Mutations in a minibinder against a Bursaphelenchus transthyretin-like protein

The target is a transthyretin-like family protein from Bursaphelenchus, possibly a single domain of it.

Target sequence: MLPTLGLSLMLVNLVLCKEQGTAVRGQLTCRGSTTPNVEVKLFDLDTLDADDLMAESYTGPTGVFYLNGTTFEVTSIEPELRIYHNCNNNGKPCKRKIRRRVPDQFIYSAGTAHQVYNLGALELSGTFENEGTACENEI

Starting binder, an 81-residue minibinder: NQSSYSEDERQQQIQEIELQSDQFYLKEMESYLQQVKQGGSSDPKQVKIYEKQYKALKQFVEALEEQLQQKKEQQQQQQQQ

Structure prediction before any mutation:
């Protein structure tokens, strides 16, 4: 490989990828009670490949969570919050999955000031648009 | 907006309300992590993941607190002049 070609390829790769992120906070309840240990994840949607995991956490004893994560992508990221829970799931093995797009105004470039998307209090006992299920080994 | 001073006060009040909410989340996360350190039964991998997110929120809250304090000091100087 020519030295000048190898250097140019490395420089092009550095310019094309941008570190971008988002942050989300919320509190989860089930039938009015706080819901601990609910898995929450933040993904960047991808049209061709599997979605990229940006951040993950769990709700604490009072149902509170915070997610902040970044990923590298050439174009603007498309962040989506996913909540995997068993509220009103009647012992079924597959969890209920809620998906929420993060509004574009909460996407930040690394090293810049940003705002946190406030989901607020979310009661899990109802039904939601874009609701699905997540069985073992599914996203 | 007919008065930038009045709009600045409204925006600052919104930011202070949002800060109070962020501080609530930070306090809840901190309380949980302290209980875990006192011998609570928890999955160490999940605790580490949770703690990473706690530290990120703490850094964000501290930066926002500093920003709002500086804004208040600048407003007091303008009122005295």
């Amino acid at each position: 490989m020519l030295p000048t070609l190898g250097l140019s390829l490395m420089l092009v790769n550095l310019v094309l990828c941008k570190e971008q992120g988002t942050a989300v906070r919320g509190q989860l309840t089930c039938r009015g009670s706080t819901t601990p240990n609910v898995e929450v994840k933040l993904f960047d949607l991808d049209t061709l490949d599997a979605d990229d995991l940006m951040a993950e956490s769990y709700t604490g004893p009072t149902g509170v969570f915070y997610l902040n994560g970044t990923t590298f992508e050439v174009t603007s990221i498309e962040p989506e919050l996913r909540i995997y829970h068993n509220c009103n799931n009647n012992g079924k093995p597959c969890k209920r999955k809620i998906r929420r797009r993060v509004p574009d105004q909460f996407i930040y470039s690394a090293g810049t000031a940003h705002q946190v998307y406030n989901l607020g209090a979310l009661e899990l006992s109802g039904t939601f648009e874009n609701e699905g299920t997540a069985c073992e080994n599914e996203i | 907006n007919q008065s930038s001073y009045s709009e600045d006060e409204r925006q600052q009040q919104i930011q202070e309300i949002e800060l109070q909410s962020d501080q609530f989340y930070l306090k809840e996360m901190e309380s949980y992590l302290q209980q875990v350190k006192q011998g609570g039964s928890s999955d160490p991998k999940q605790v580490k993941i949770y703690e990473k997110q706690y530290k990120a929120l703490k850094q964000f809250v501290e930066a926002l607190e500093e920003q709002l304090q500086q804004k208040k000091e600048q407003q007091q100087q303008q009122q005295q002049q």

All structures and binding outcomes here are computed predictions, and none has been measured.

The first trial makes N1Q/Q46H in the starting binder, the initial baseline, and predicted binding is about the same as before. Binder position 1, in a loop, stays off the target, while H46 in helix 2 rests against target Y58 as the glutamine does. Binder D22 loses some nonpolar contact with target R25, at no evident cost. The baseline stays.

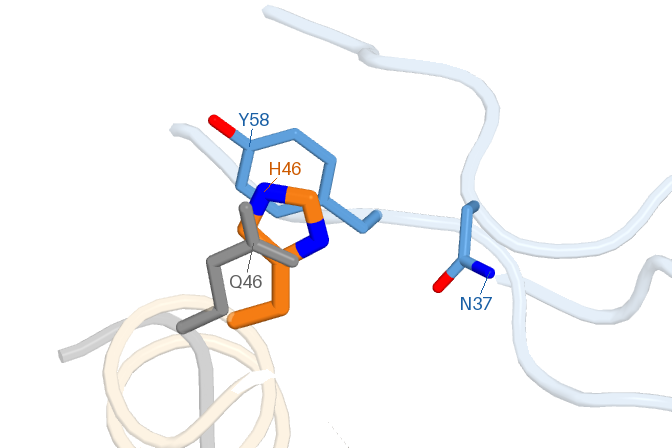
Q46H beside target N37 and Y58, with the old side chain in gray, the new one in orange and target residues in blue. Each close-up shows one of several predicted models, with close polar atoms joined by dashes; the text follows the consensus of the predictions, so the two can differ.

With D22N/Y50F included, the binder is expected to outbind the baseline. In helix 1, N22 trades a salt bridge to target R25 for a hydrogen bond and still lies against it. In helix 2, F50 keeps the tyrosine's contact with target G60 but eases away from Y58. Shedding a charge or a hydroxyl may lower the cost of displacing water, though neither mutation can be credited alone. Both enter the baseline.

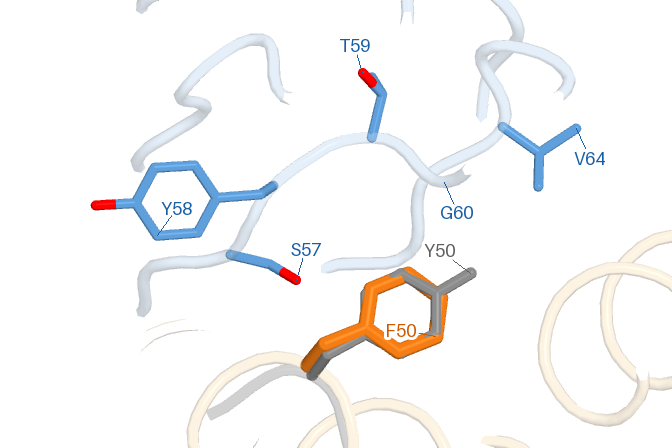
Y50F with target S57, Y58, T59, G60 and V64.

For the I14V/Y25R variant, predicted affinity falls sharply, and the model cannot place the binder reliably. Binder I14 has no lasting contact to lose, but binder Y25, in helix 1, covers target R25, G26 and V64. Replacing that ring with a positive charge beside the target's own arginine is the likelier cause. Neither mutation is kept.

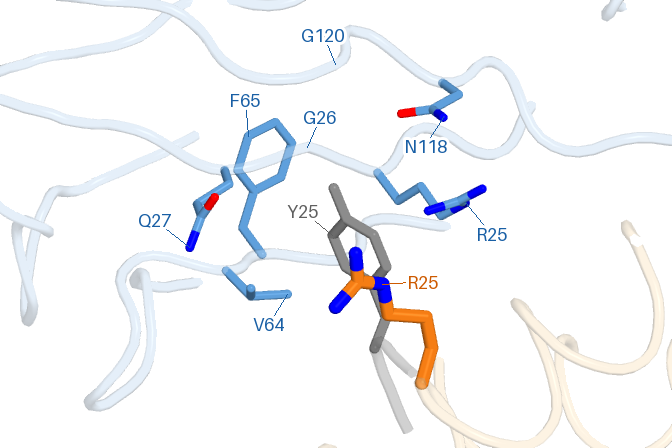
Y25R with target R25, G26, V64, F65 and their neighbors.

The modelled interface of E28R/Q46E is likely far weaker than the baseline's. Binder R28, in helix 1, still hydrogen-bonds to target T62 and touches V64, losing only the nonpolar contact with T62, and binder E46 still meets target Y58. So small a shift does not explain so large a drop. Both mutations alter charge, which may matter, and both are dropped.

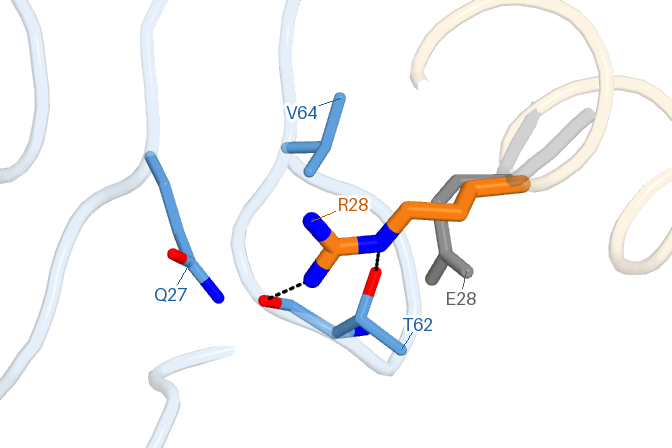
E28R with target Q27, T62 and V64.

Carrying E28M/A56R, the binder is predicted to bind much as before. Binder M28 stays against target T62 and V64 but gives up the hydrogen bond. In helix 2, A56 only grazes target Y66 and N68, whereas R56 lies along N68 and hydrogen-bonds to its backbone. A loss and a gain may cancel, or both may be minor. The baseline is unchanged.

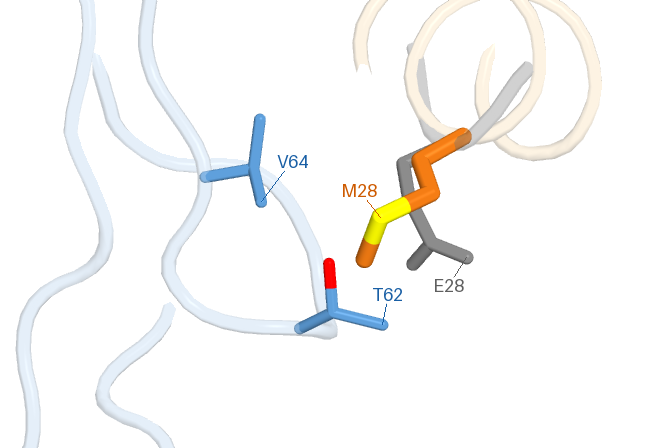
E28M with target T62 and V64.

With I49R/Q53V present, the binder is expected to fall far short of the baseline, and no dependable binding arrangement emerges. Both positions are in helix 2. Binder I49 normally sits on target E56 and S57, and binder Q53 lies against target Y66 and L67 while hydrogen-bonding to the N68 backbone. Valine cannot make that bond, and arginine may fit poorly despite the nearby acid. Either could be responsible, and both are discarded.

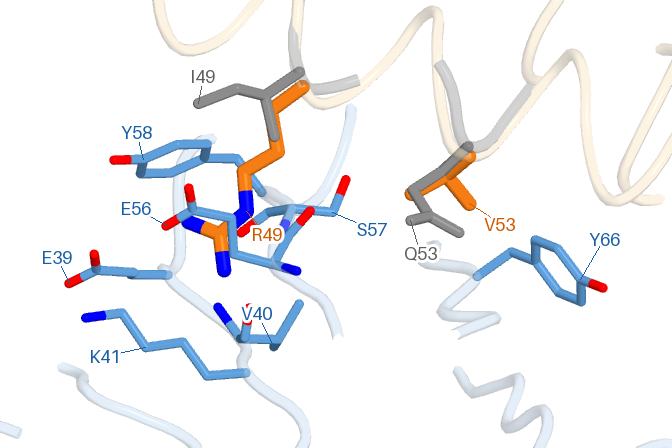
I49R/Q53V laid onto the baseline's pose, near target E56, S57, Y58 and Y66.

For F24W/A56K, computed affinity improves. Binder F24, in helix 1, has no consistent contact, but the larger tryptophan reaches target V64. Binder K56 lies against target N68 and hydrogen-bonds to its backbone, which alanine's methyl group cannot do. Each adds a contact, so the credit cannot be divided. Both join N22 and F50 in the baseline.

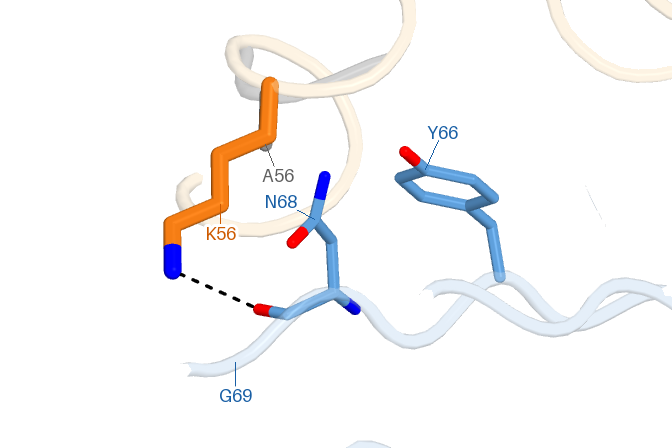
A56K with target Y66, N68 and G69.

The interface of Y32P/K56E is likely weaker than the baseline's in the model. Binder P32 still touches target P61, but proline lacks a backbone NH and may distort helix 1. Binder E56 hydrogen-bonds to target N68, yet loses the lysine's backbone bond and close fit there, plausibly because a carboxylate cannot donate to a carbonyl. Neither is retained.

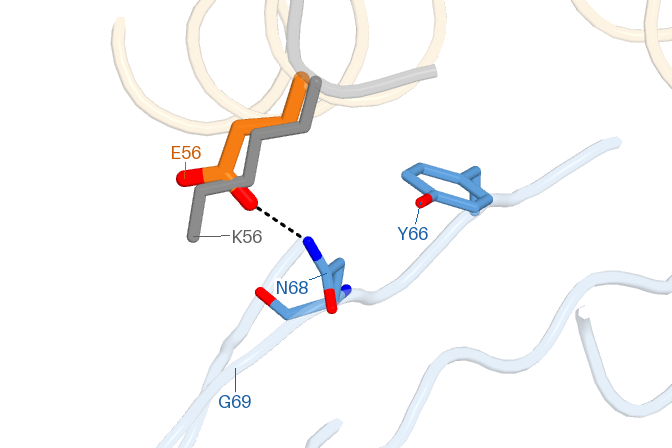
K56E with target Y66, N68 and G69.

Given Q67E/Q69K, the binder shows essentially the same predicted binding. These helix 2 positions make no persistent contact with the target before or after, which probably explains why the new charges are tolerated. The baseline stands.

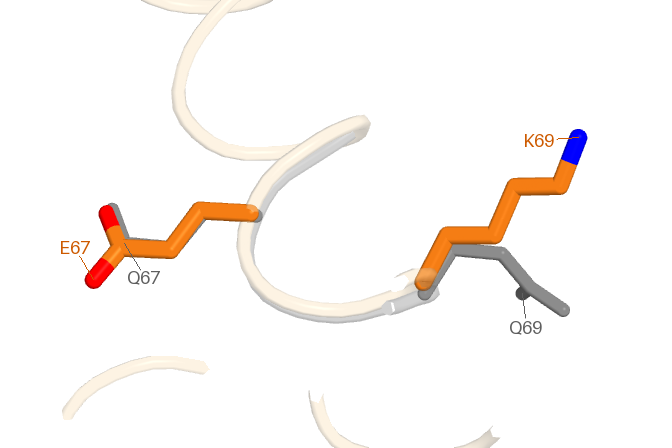
Q67E/Q69K, with no target residue near enough to draw.

When it includes W24E/F60V, the binder is expected to underperform the baseline. Binder E24 loses the tryptophan's contact with target V64. In helix 2, F60 spans target H114 and V116, but valine reaches only H114. Binder Y25 gains contact with target F65 and backbone hydrogen bonds to G26 and F65, while the salt bridge from binder E18 to target R25 and the contact of binder I49 with target E56 disappear. The new bonds apparently do not make up for the losses, which include two aromatic rings. The pair is dropped.

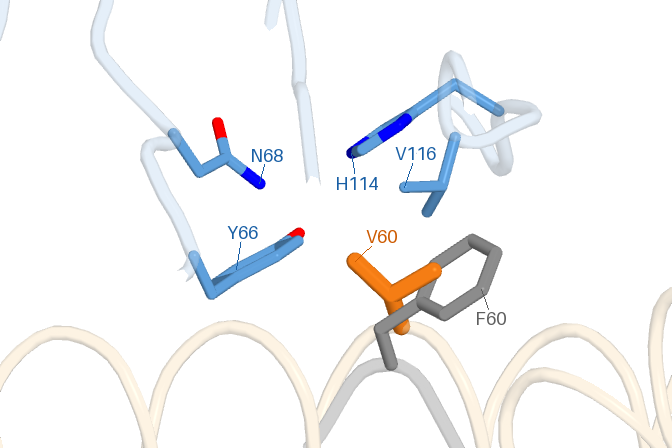
F60V with target Y66, N68, H114 and V116.

For Q46H/E73Q, predicted affinity holds steady. Binder H46 again lies against target Y58 and this time also hydrogen-bonds to it, while position 73 in helix 2 stays clear of the target. Together with the first trial, this suggests that histidine and glutamine are interchangeable at 46. The baseline keeps Q46 and E73.

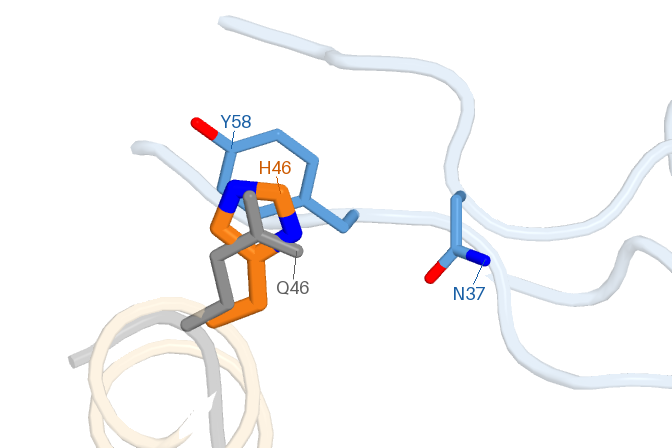
Q46H with target N37 and Y58.

The computed interface of E66I/Q67E is likely on a par with the baseline's. Neither helix 2 position engages the target in either form, so the hydrophobic isoleucine presumably has nothing on the target to bury itself against. Nothing is carried forward.

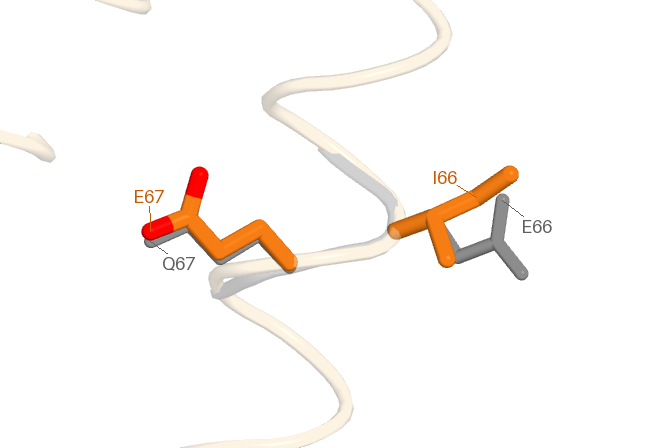
E66I/Q67E, with no target residue within drawing range.

With Y25G/E28R, the binder is predicted to bind far less readily, and its position on the target becomes uncertain. Glycine removes the binder ring that covers target R25, G26 and V64, and it tends to loosen a helix. Arginine replaces the glutamate that hydrogen-bonds to target T62. Both binder positions have already figured in large losses, so the blame cannot be assigned to one. The baseline remains.

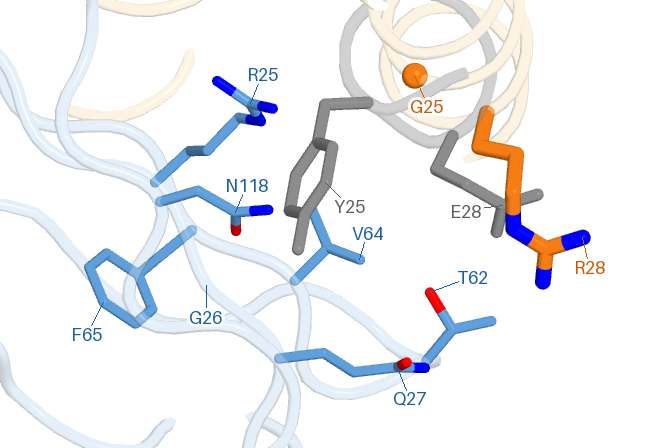
Y25G/E28R superimposed on the baseline's pose, near target R25, G26, T62 and V64.

Bearing K56F/L57F, the binder is expected to track the baseline closely. Binder F56 stays against target N68 without the backbone hydrogen bond, and F57, next along helix 2, meets target Y66 as leucine does. That bond therefore seems dispensable, at least when a large side chain keeps the contact. K56 and L57 stay.

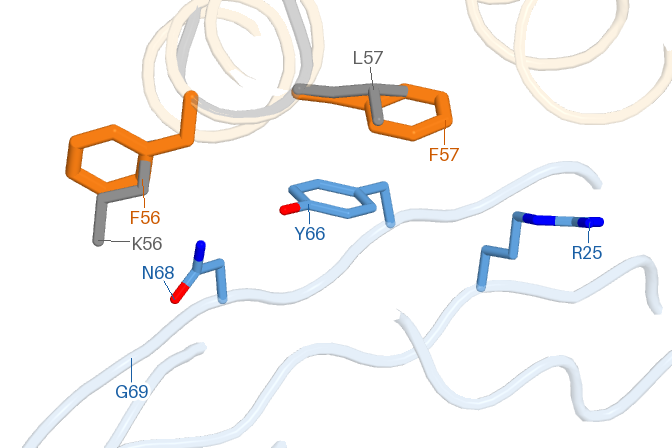
K56F/L57F with target R25, Y66, N68 and G69.

For N22S/L57W, modelled affinity declines. Binder S22 keeps a hydrogen bond to target R25 but no longer lies against it. Binder W57 extends beyond target Y66 to R25 and V116, while binder W24 gains contact with target Q27 and binder E28 with target T62. These extra contacts do not explain a loss; tryptophan may crowd the site, or serine may cover the arginine too thinly. Neither is adopted.

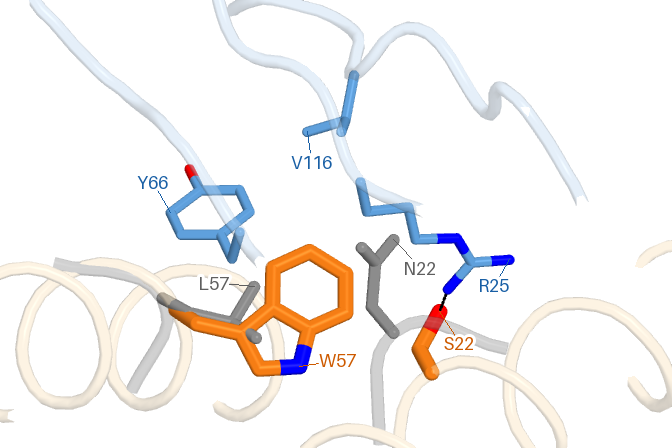
L57W/N22S with target R25, Y66 and V116.

The predicted interface of E28D/Y32F is likely as good as the baseline's. Binder D28, though shorter, keeps the hydrogen bond to target T62 and touches both T62 and V64. Binder F32 rests on target P61 as tyrosine does, suggesting that the hydroxyl adds little. The baseline does not change.

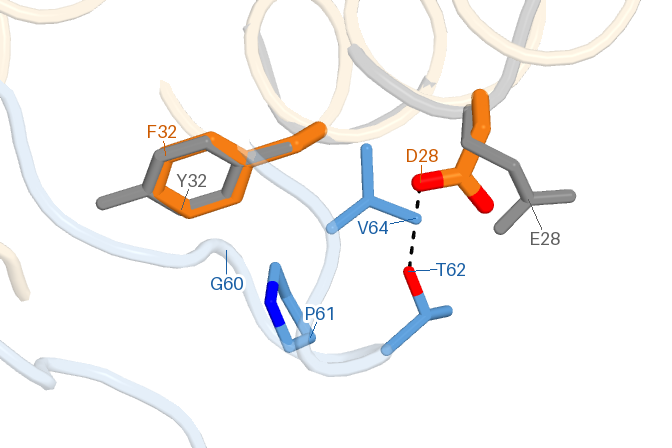
E28D/Y32F with target G60, P61, T62 and V64.

With F50Y/F60N, the binder is predicted to bind less readily. Binder F50 only brushes target residues 57 to 60 and V64, while the restored tyrosine sits more firmly on Y58 and G60. Binder N60 hydrogen-bonds to target H114 but gives up the ring's nonpolar contact with H114 and V116. This second decline without F60 points to that ring, though the reversion at 50 may contribute. Both are set aside.

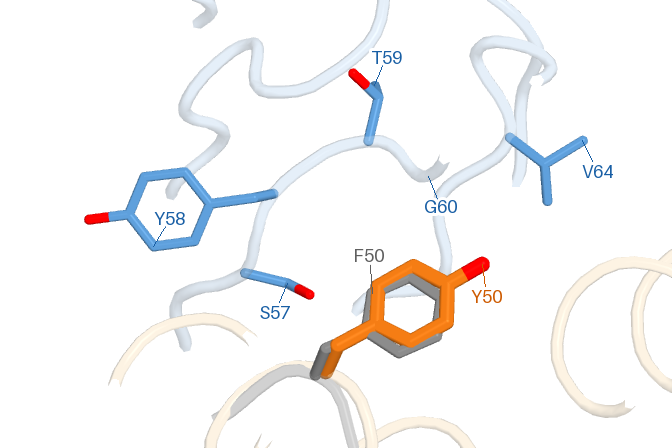
F50Y with target S57, Y58, T59, G60 and V64.

With Y25F/L57F in place, the binder is expected to stay level with the baseline. Binder F25 retains target R25, G26 and V64 and adds F65, while binder F57 touches target R25 as well as Y66. Binder Y32 picks up target G60, but the salt bridge from binder E18 to target R25 and the contact of binder W24 with target V64 are lost. At binder position 25, the ring appears to matter more than the hydroxyl. The baseline is retained.

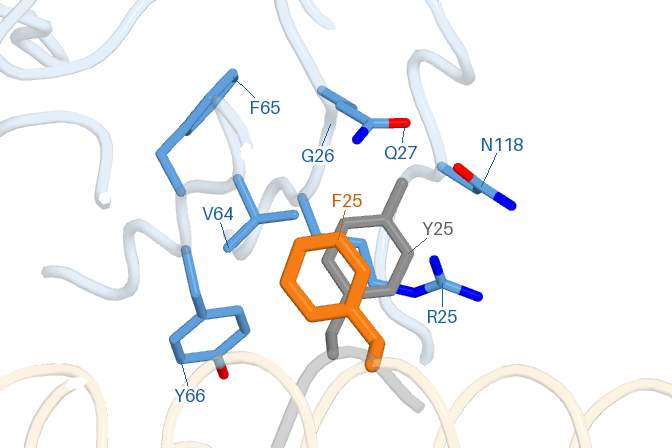
Y25F with target R25, G26, V64, F65 and their neighbors.

For I49V/L57R, predicted affinity drops steeply, and the model finds no trustworthy placement. Valine shortens the binder side chain that sits on target E56 and S57. Arginine puts a charge where binder L57 meets target Y66, within likely reach of target R25, since larger rings at 57 touch it. Repulsion is plausible, but the effect of I49V is not isolated. Neither is kept.

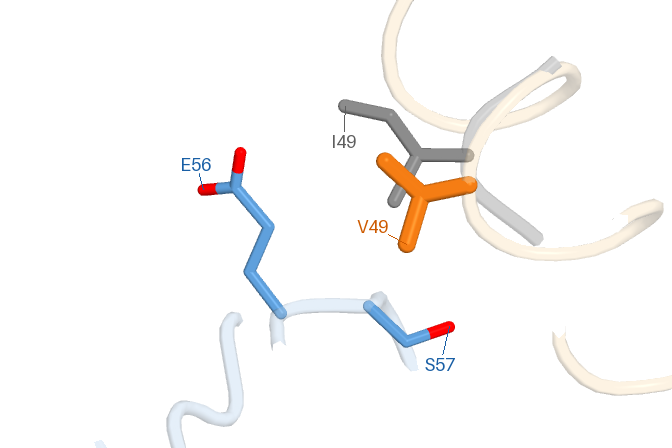
I49V laid onto the baseline's pose, beside target E56 and S57.

The best design overall is the starting binder with D22N/F24W/Y50F/A56K. It is predicted to bind better than the start, and the model places its interface with confidence.

Final sequence: NQSSYSEDERQQQIQEIELQSNQWYLKEMESYLQQVKQGGSSDPKQVKIFEKQYKKLKQFVEALEEQLQQKKEQQQQQQQQ

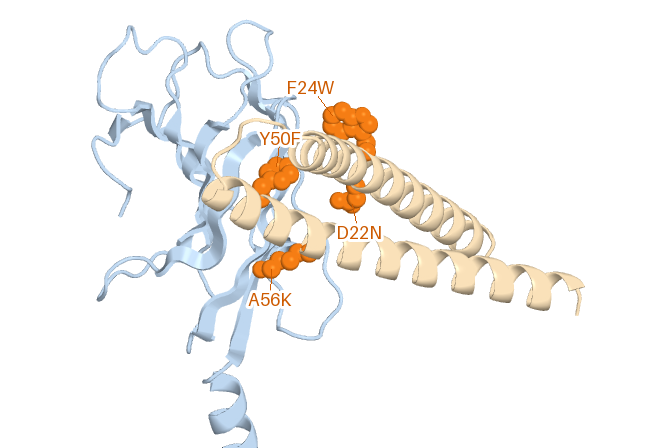
The whole final complex, with the target in pale blue, the binder in pale orange and side chains that differ from the start as orange spheres.

The predictions favor two helices lying across the target's strands and adjoining loops, though paired mutations make each single-position preference an inference. In helix 1, they favor tyrosine or phenylalanine at binder position 25, over target R25, G26 and V64, with W24 also reaching V64. Binder E18, S21 and N22 give target R25 polar partners, although the E18 salt bridge appears optional. Binder position 28 accepts glutamate, aspartate or methionine beside target T62, and position 32 accepts tyrosine or phenylalanine against target P61. Binder M29, never varied, rests on target Y66.

In helix 2, the predictions favor keeping binder I49 on target E56 and S57, and binder Q53 by target Y66, L67 and the N68 backbone. They favor glutamine or histidine at binder position 46 against target Y58, phenylalanine at 50, and a large side chain such as lysine at 56 against target N68. Binder position 57 suits leucine or phenylalanine against target Y66, and 60 suits phenylalanine across target H114 and V116.

The largest predicted losses accompany arginine at binder positions 25, 28, 49 or 57, paired in some cases with glycine at 25, glutamate at 46 or valine at 49 or 53. Proline at 32, glutamate at 24 or 56, serine at 22, tryptophan at 57 and smaller residues at 60 also appear only in weaker variants. The mutations tried at binder positions 1, 66, 67, 69 and 73 lie off the interface and make little predicted difference.